Scientist: A tyrosine on one strand of our target, the ribonuclease P protein component from Acidaminococcus, lies beneath all three binding loops of a nanobody.

The target is: MPRKNTYTQAHRVKAHEDFQKIHDKGQSVVDGYGVFYFLPSPHDHSQLGTAVGKKLGNAVLRNKIKRRMRETFRQHQYRLKKPVSIVWVARRRLAHAPFAMYETVFLRLAKKAGLL

The starting nanobody is: QVQLVESGGGLVQPGGSLRLSCAASGSIPDYSRLGWYRQAPGKQRELVAHIGLLGYTKYADSVKGRFTISRDNAKNTVYLQMNSLKPEDTAVYYCNERVPREGSGPTSRGEEYESWGQGTQVTVSS

Modelled complex:
Amino acid sequence: MPRKNTYTQAHRVKAHEDFQKIHDKGQSVVDGYGVFYFLPSPHDHSQLGTAVGKKLGNAVLRNKIKRRMRETFRQHQYRLKKPVSIVWVARRRLAHAPFAMYETVFLRLAKKAGLL
Amino acid sequence: QVQLVESGGGLVQPGGSLRLSCAASGSIPDYSRLGWYRQAPGKQRELVAHIGLLGYTKYADSVKGRFTISRDNAKNTVYLQMNSLKPEDTAVYYCNERVPREGSGPTSRGEEYESWGQGTQVTVSS
């Protein structure tokens, strides 16, 4: 049965305990654009939590950044070699970057993390 | 890598309050893991409180409702407000920061700088 590149409620890291657990206990990788915190997924699929700090902009801009991060995850999660729960933190350079850069950053951080 | 210095400890009666401060020597990134730990004589160091991404907090069960962690990014300072203190809160309190760094290997997973302060003594006694 073919698997779809989807981003449903099941693909989201909840804002509370799971988000905090991944940040607290997870391994991390960083570049100039962002940070991944990550742990093995407890599910048969990968999950994404997005973190966009208030200093990066107003709510409209922060929601735009989150939507781009989620879309990038939706398109590229099939490349991850095992199910993983990722908290992706946007740094200021990502907030000012074109959408095309989100793919570059996602794949670069995933490679640094050994997830590809 | 920043240096961390705790202050605000001291001797206080049961039911009293103290506010601990942890001053960093430089900027603390928003994505850093920040927390307070404590160690009583003869015991292992234990988590007291974390403040994480987006300001989310986590507390040890033994301090919930009594202690509040907060941060002031402009001052590069983390605080622990300690209310309704009990003798079992007696310990050396340590501030901790963990921040990701780029590694030198083919991957850099799990590489971090970790900083601890020297600790500040809190004693709750009649």

Numbering is sequential along each chain, without antibody conventions.

Colleague: That tyrosine is the target's Y37. All structures and binding outcomes here are computed, not measured.

Scientist: Is binding diminished by G110→S in CDR3?

Colleague: No, it is predicted to stay about the same. Glycine's backbone bond with target S28 gives way to serine touching V29 and bonding to V30's backbone, apparently an even trade. We keep the starting design.

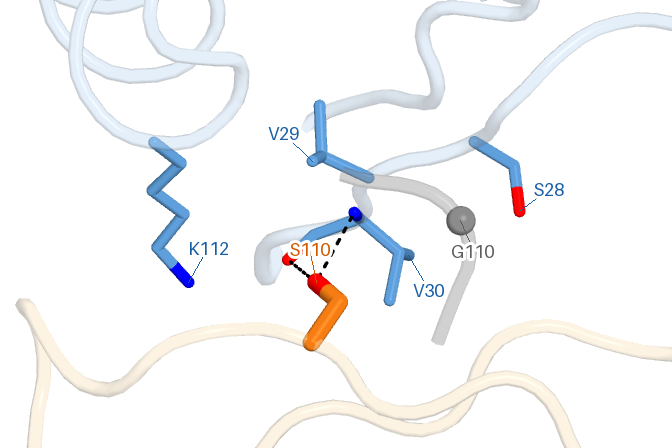
G110→S near target S28 and V30, with the old binder laid onto the new pose; old side chains are gray, new ones orange, target residues blue. Dashes in these pictures mark polar contacts in a single prediction; some don't hold up in repeat predictions, and the text doesn't count them.

Scientist: Where does Y31→G + L54→Y, in CDR1 and CDR2 respectively, stand against the running best?

Colleague: Far behind, by prediction. Glycine keeps the backbone bonds to target H23 and Y37 but loses the ring's packing on V35, V89 and R91. The pose shifts, and tyrosine's new bonds to the target's A51–G53 backbone apparently cannot compensate.

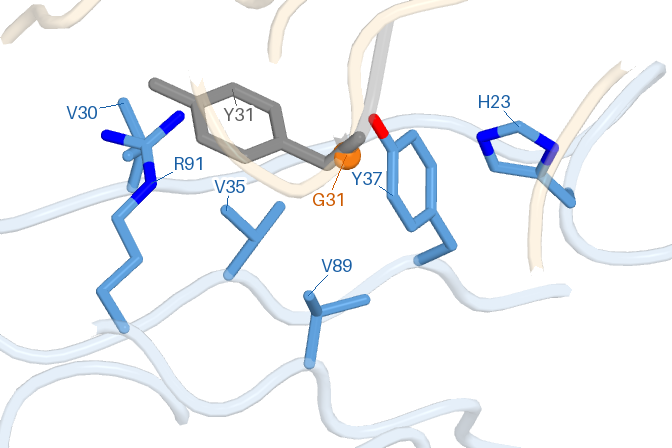
Y31→G near target V35, V89 and R91.

Scientist: What would you expect from Y31→W + L54→E, together with CDR3's P106→I?

Colleague: Expect stronger binding, probably. The pose shifts, and tryptophan adds packing on target Y37. Where leucine touched only A51, glutamate also reaches F19, V52's backbone and K66, with which it forms a salt bridge. Isoleucine, unlike the proline, settles against Q27, V29, F38 and A113. Any could contribute, and all three enter the running best.

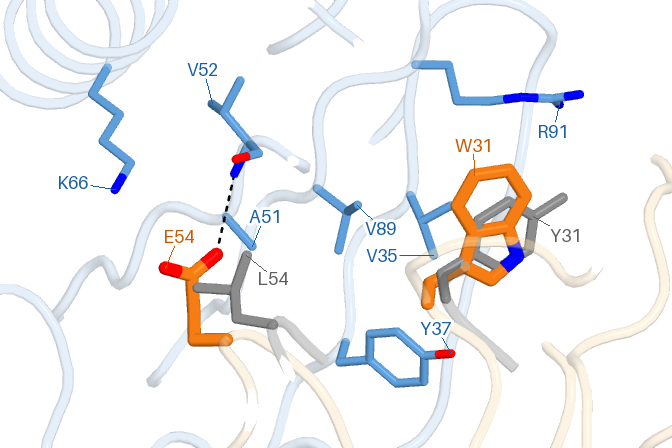
Y31→W + L54→E near target Y37 and K66.

Scientist: Does Y56→F in CDR2 diminish binding?

Colleague: No, predicted binding is about unchanged. Both rings rest on target F19, and phenylalanine adds H16, so the hydroxyl seems dispensable. Tyrosine stays.

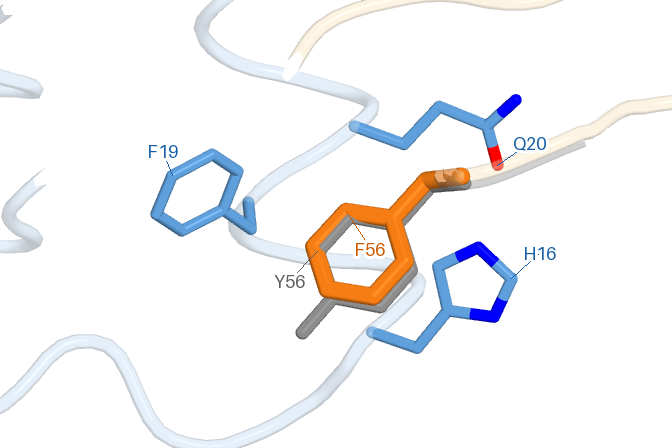
Y56→F near target H16 and F19.

Scientist: Where does L53→F, also in CDR2, stand?

Colleague: Far behind the running best in the predictions. Leucine nestles among target F19, H23, Y37 and V89. Phenylalanine adds A51 and V87 but loses a backbone bond to H23, while binder W31 and E54 each lose some packing. The larger ring may crowd its neighbors.

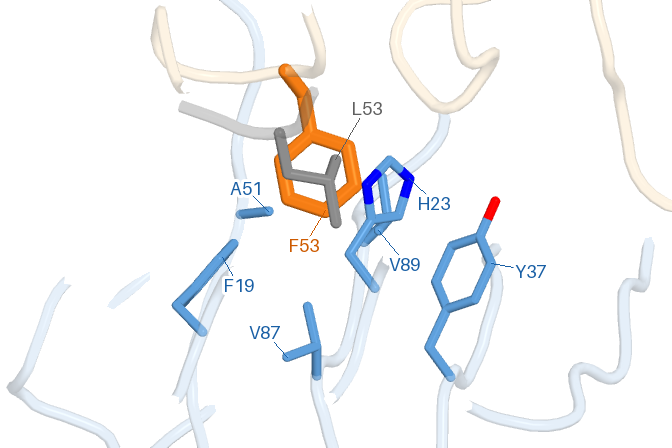
L53→F among target F19, H23, Y37 and V89.

Scientist: And if we apply W31→N + E54→F?

Colleague: Much weaker binding is expected. Asparagine hydrogen-bonds to target Y37 but no longer covers V35 or R91. Phenylalanine reaches V87 but cannot pair with K66 or bond to V52. Either loss could matter.

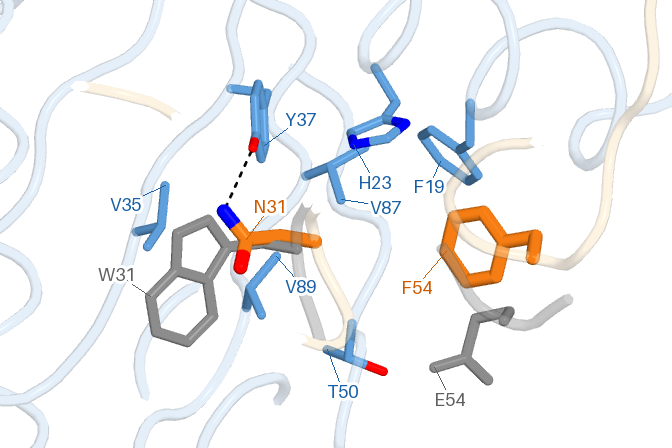
W31→N + E54→F near target F19, V35 and Y37.

Scientist: Is binding diminished with L53→F + K58→R + P100→I?

Colleague: Yes, sharply, the predictions say, and no reliable pose emerges. Binder K58 only grazed target Q20, whereas CDR3's P100 sat on S28, V30 and Y37, but the cause cannot be singled out.

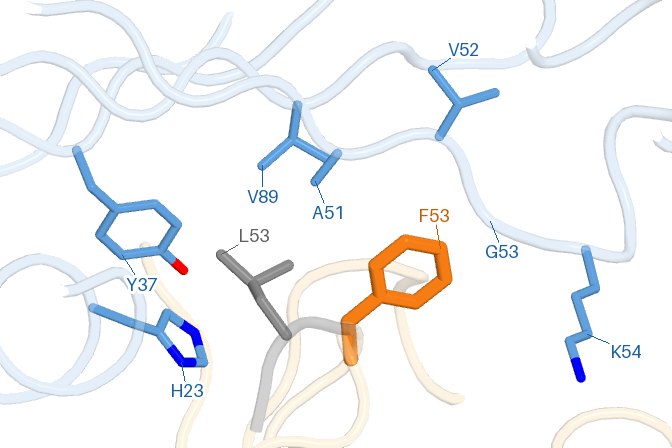
L53→F near target H23 and Y37, with the variant laid onto the earlier pose.

Scientist: How does W31→E + G103→L + G105→W compare?

Colleague: It is predicted to trail badly, with its placement uncertain. A charge replaces the ring on target V35 and V89, and bulk replaces CDR3 glycines that skimmed the target. Both changes could be disruptive.

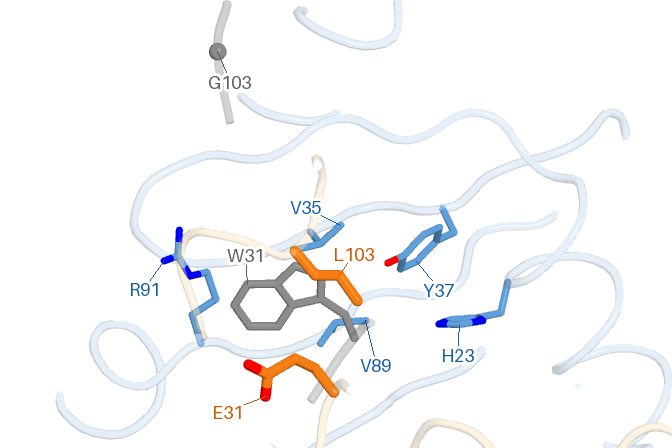
W31→E + G103→L, with target V35, Y37 and V89.

Scientist: What should P100→D do?

Colleague: It is expected to weaken binding. Aspartate hydrogen-bonds to target S28 and Y37 but loses proline's contact with V30, and binder E54's salt bridge disappears. Polar bonds seem a poor exchange for proline's compact nonpolar ring.

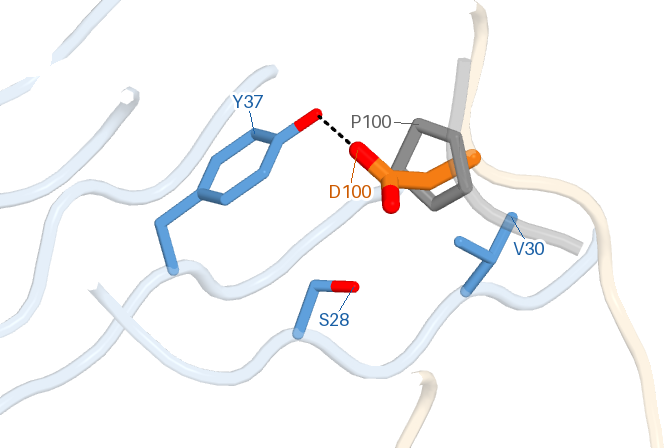
P100→D near target S28, V30 and Y37.

Scientist: Does binding suffer with L53→Q + T57→N + I106→Y?

Colleague: Yes, a large drop is predicted. Glutamine brings a polar group into a largely hydrophobic pocket and loses target Y37. Tyrosine abandons isoleucine's patch for K112. Asparagine's backbone bonds to H16 and Q20, where threonine made scant contact, apparently fall short of offsetting this.

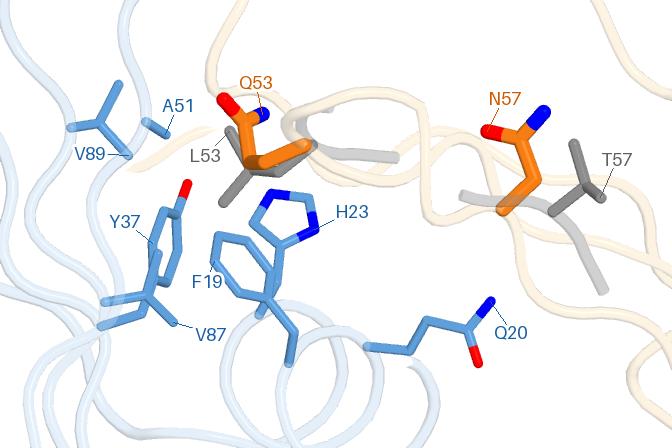
L53→Q + T57→N near target F19, Q20 and H23.

Scientist: Where does P100→L + E102→R + I106→L fall?

Colleague: Far behind in the modelling, with no dependable pose. Binder E102 paired with target R91, so arginine might be repelled, but the packing residues at 100 and 106 change too.

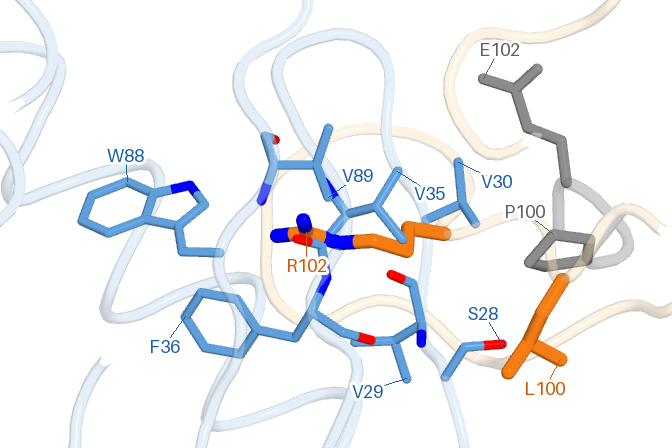
P100→L + E102→R near target S28 and V30, with the variant laid onto the earlier pose.

Scientist: What do you expect from R109→P in CDR3?

Colleague: The prediction is stronger binding. Arginine bonded to target D24's backbone; proline instead lies against K25 and G26, and binder Y56 picks up Q20. Proline may stiffen the loop while removing a positive charge near a lysine. It joins the running best.

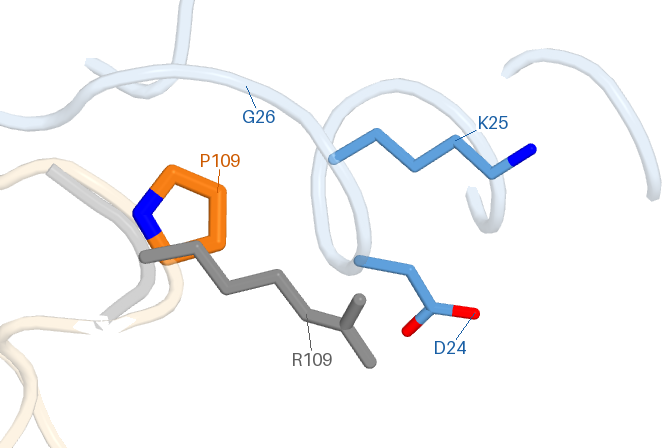
R109→P near target D24, K25 and G26.

Scientist: Is binding reduced by T57→R + T107→S?

Colleague: Yes, it is predicted to weaken. Arginine loses threonine's backbone bond to target Q20 and finds no stable partner. Serine keeps the backbone pairing with S28, though binder L53 slips off Y37.

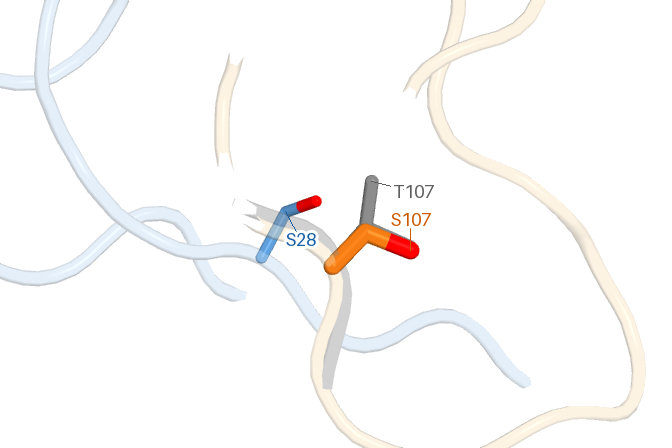
T107→S beside target S28.

Scientist: Where do you place L53→F + E54→Q + S104→R?

Colleague: Behind the running best, as modelled. Phenylalanine trades target V89 for V87. Neutral glutamine bonds to T50's backbone but gives up F19, V52 and the K66 salt bridge, a plausible cost. Arginine, like serine, only brushes K112.

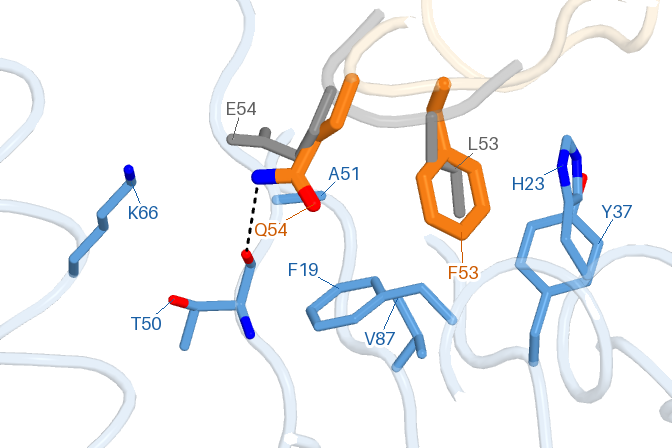
L53→F + E54→Q near target F19, T50 and K66.

Scientist: What would T57→I + S108→E + P109→F bring?

Colleague: Binding is predicted to be weaker. Isoleucine loses the backbone bond to target Q20, glutamate gains a hydrogen bond to Q27, and phenylalanine trades G26 for D24. Losing proline's rigidity may also hurt.

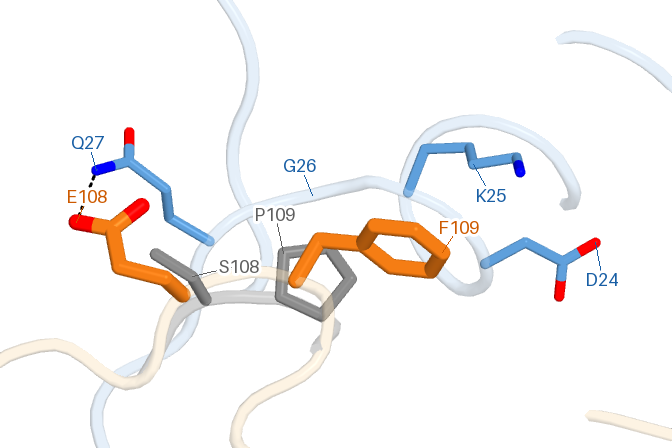
P109→F + S108→E along target D24 to Q27.

Scientist: Does D30→I + P100→F diminish binding?

Colleague: Yes, heavily in the predictions, leaving no trustworthy pose. Isoleucine cannot make CDR1's salt bridge to target K55, and phenylalanine may be too large for proline's seat.

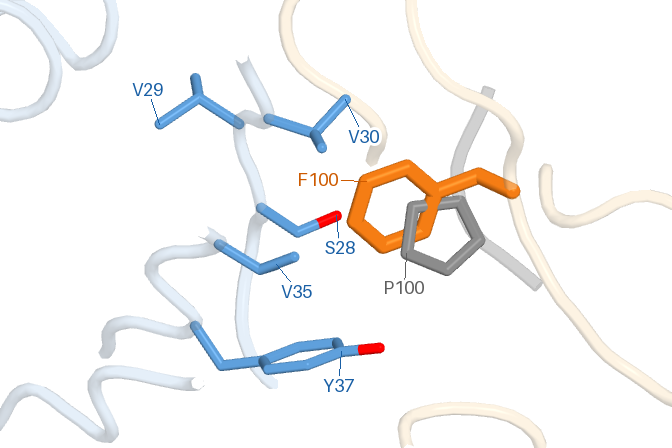
P100→F near target S28, V30 and Y37.

Scientist: How does W31→F + I106→A + S108→P rank?

Colleague: It is predicted to fall behind. Both smaller side chains cover less: phenylalanine loses its predecessor's packing on target Y37, and alanine loses V29 and A113. Position 108 still just grazes Q27, and binder E54's salt bridge goes.

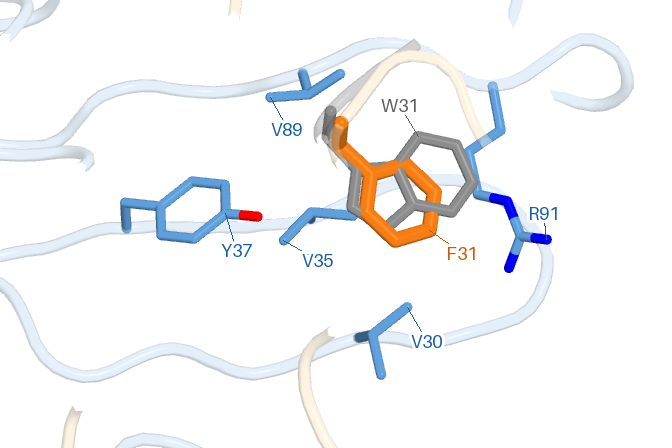
W31→F near target V35, Y37 and V89.

Scientist: What would you expect from L53→F + T107→I?

Colleague: Stronger binding is predicted, making this the running best. Phenylalanine keeps leucine's packing partners and adds target A51 and V87. Isoleucine preserves the backbone pairing with S28, and binder E102 gains D31 and G32. The contacts don't explain why phenylalanine fares so differently from when it came alone; both I107 and P109 are new since then.

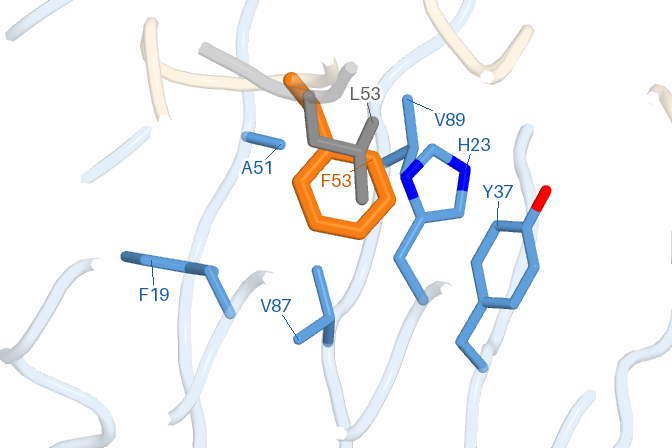
L53→F among target F19, Y37, A51 and V87.

Scientist: Which design is best overall?

Colleague: That one, predicted to bind far better than the start, with a confidently modelled interface. It carries Y31→W + L53→F + L54→E + P106→I + T107→I + R109→P.

Its sequence is: QVQLVESGGGLVQPGGSLRLSCAASGSIPDWSRLGWYRQAPGKQRELVAHIGFEGYTKYADSVKGRFTISRDNAKNTVYLQMNSLKPEDTAVYYCNERVPREGSGIISPGEEYESWGQGTQVTVSS

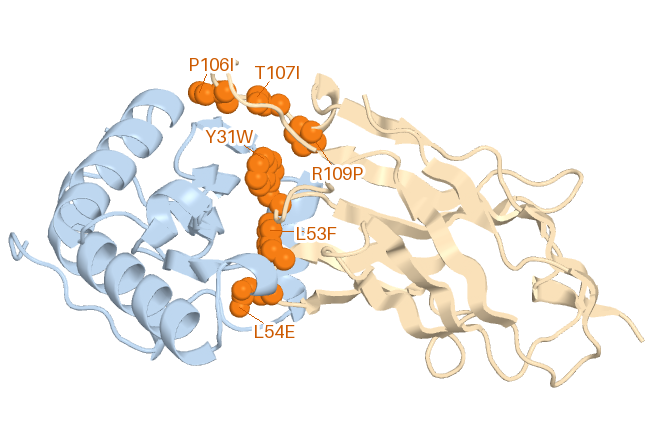
The final complex, target pale blue and binder pale orange, with side chains that differ from the start as orange spheres.

Scientist: So what does this target want?

Colleague: The predictions favor nonpolar cover around its Y37: a large aromatic at binder position 31, proline at 100, and leucine at 53, or phenylalanine in the final combination. Around that, they favor glutamate at 54 facing target K66, an aromatic at 56 on F19, isoleucine at 106 on V29 and F38, backbone pairing from 107 to S28, and proline at 109 against K25 and G26.

They disfavor small or polar residues at 31, replacing P100, and removing acids that face the target's basic residues, though much of that evidence comes from combined substitutions. Extra contacts alone do not ensure better predicted binding.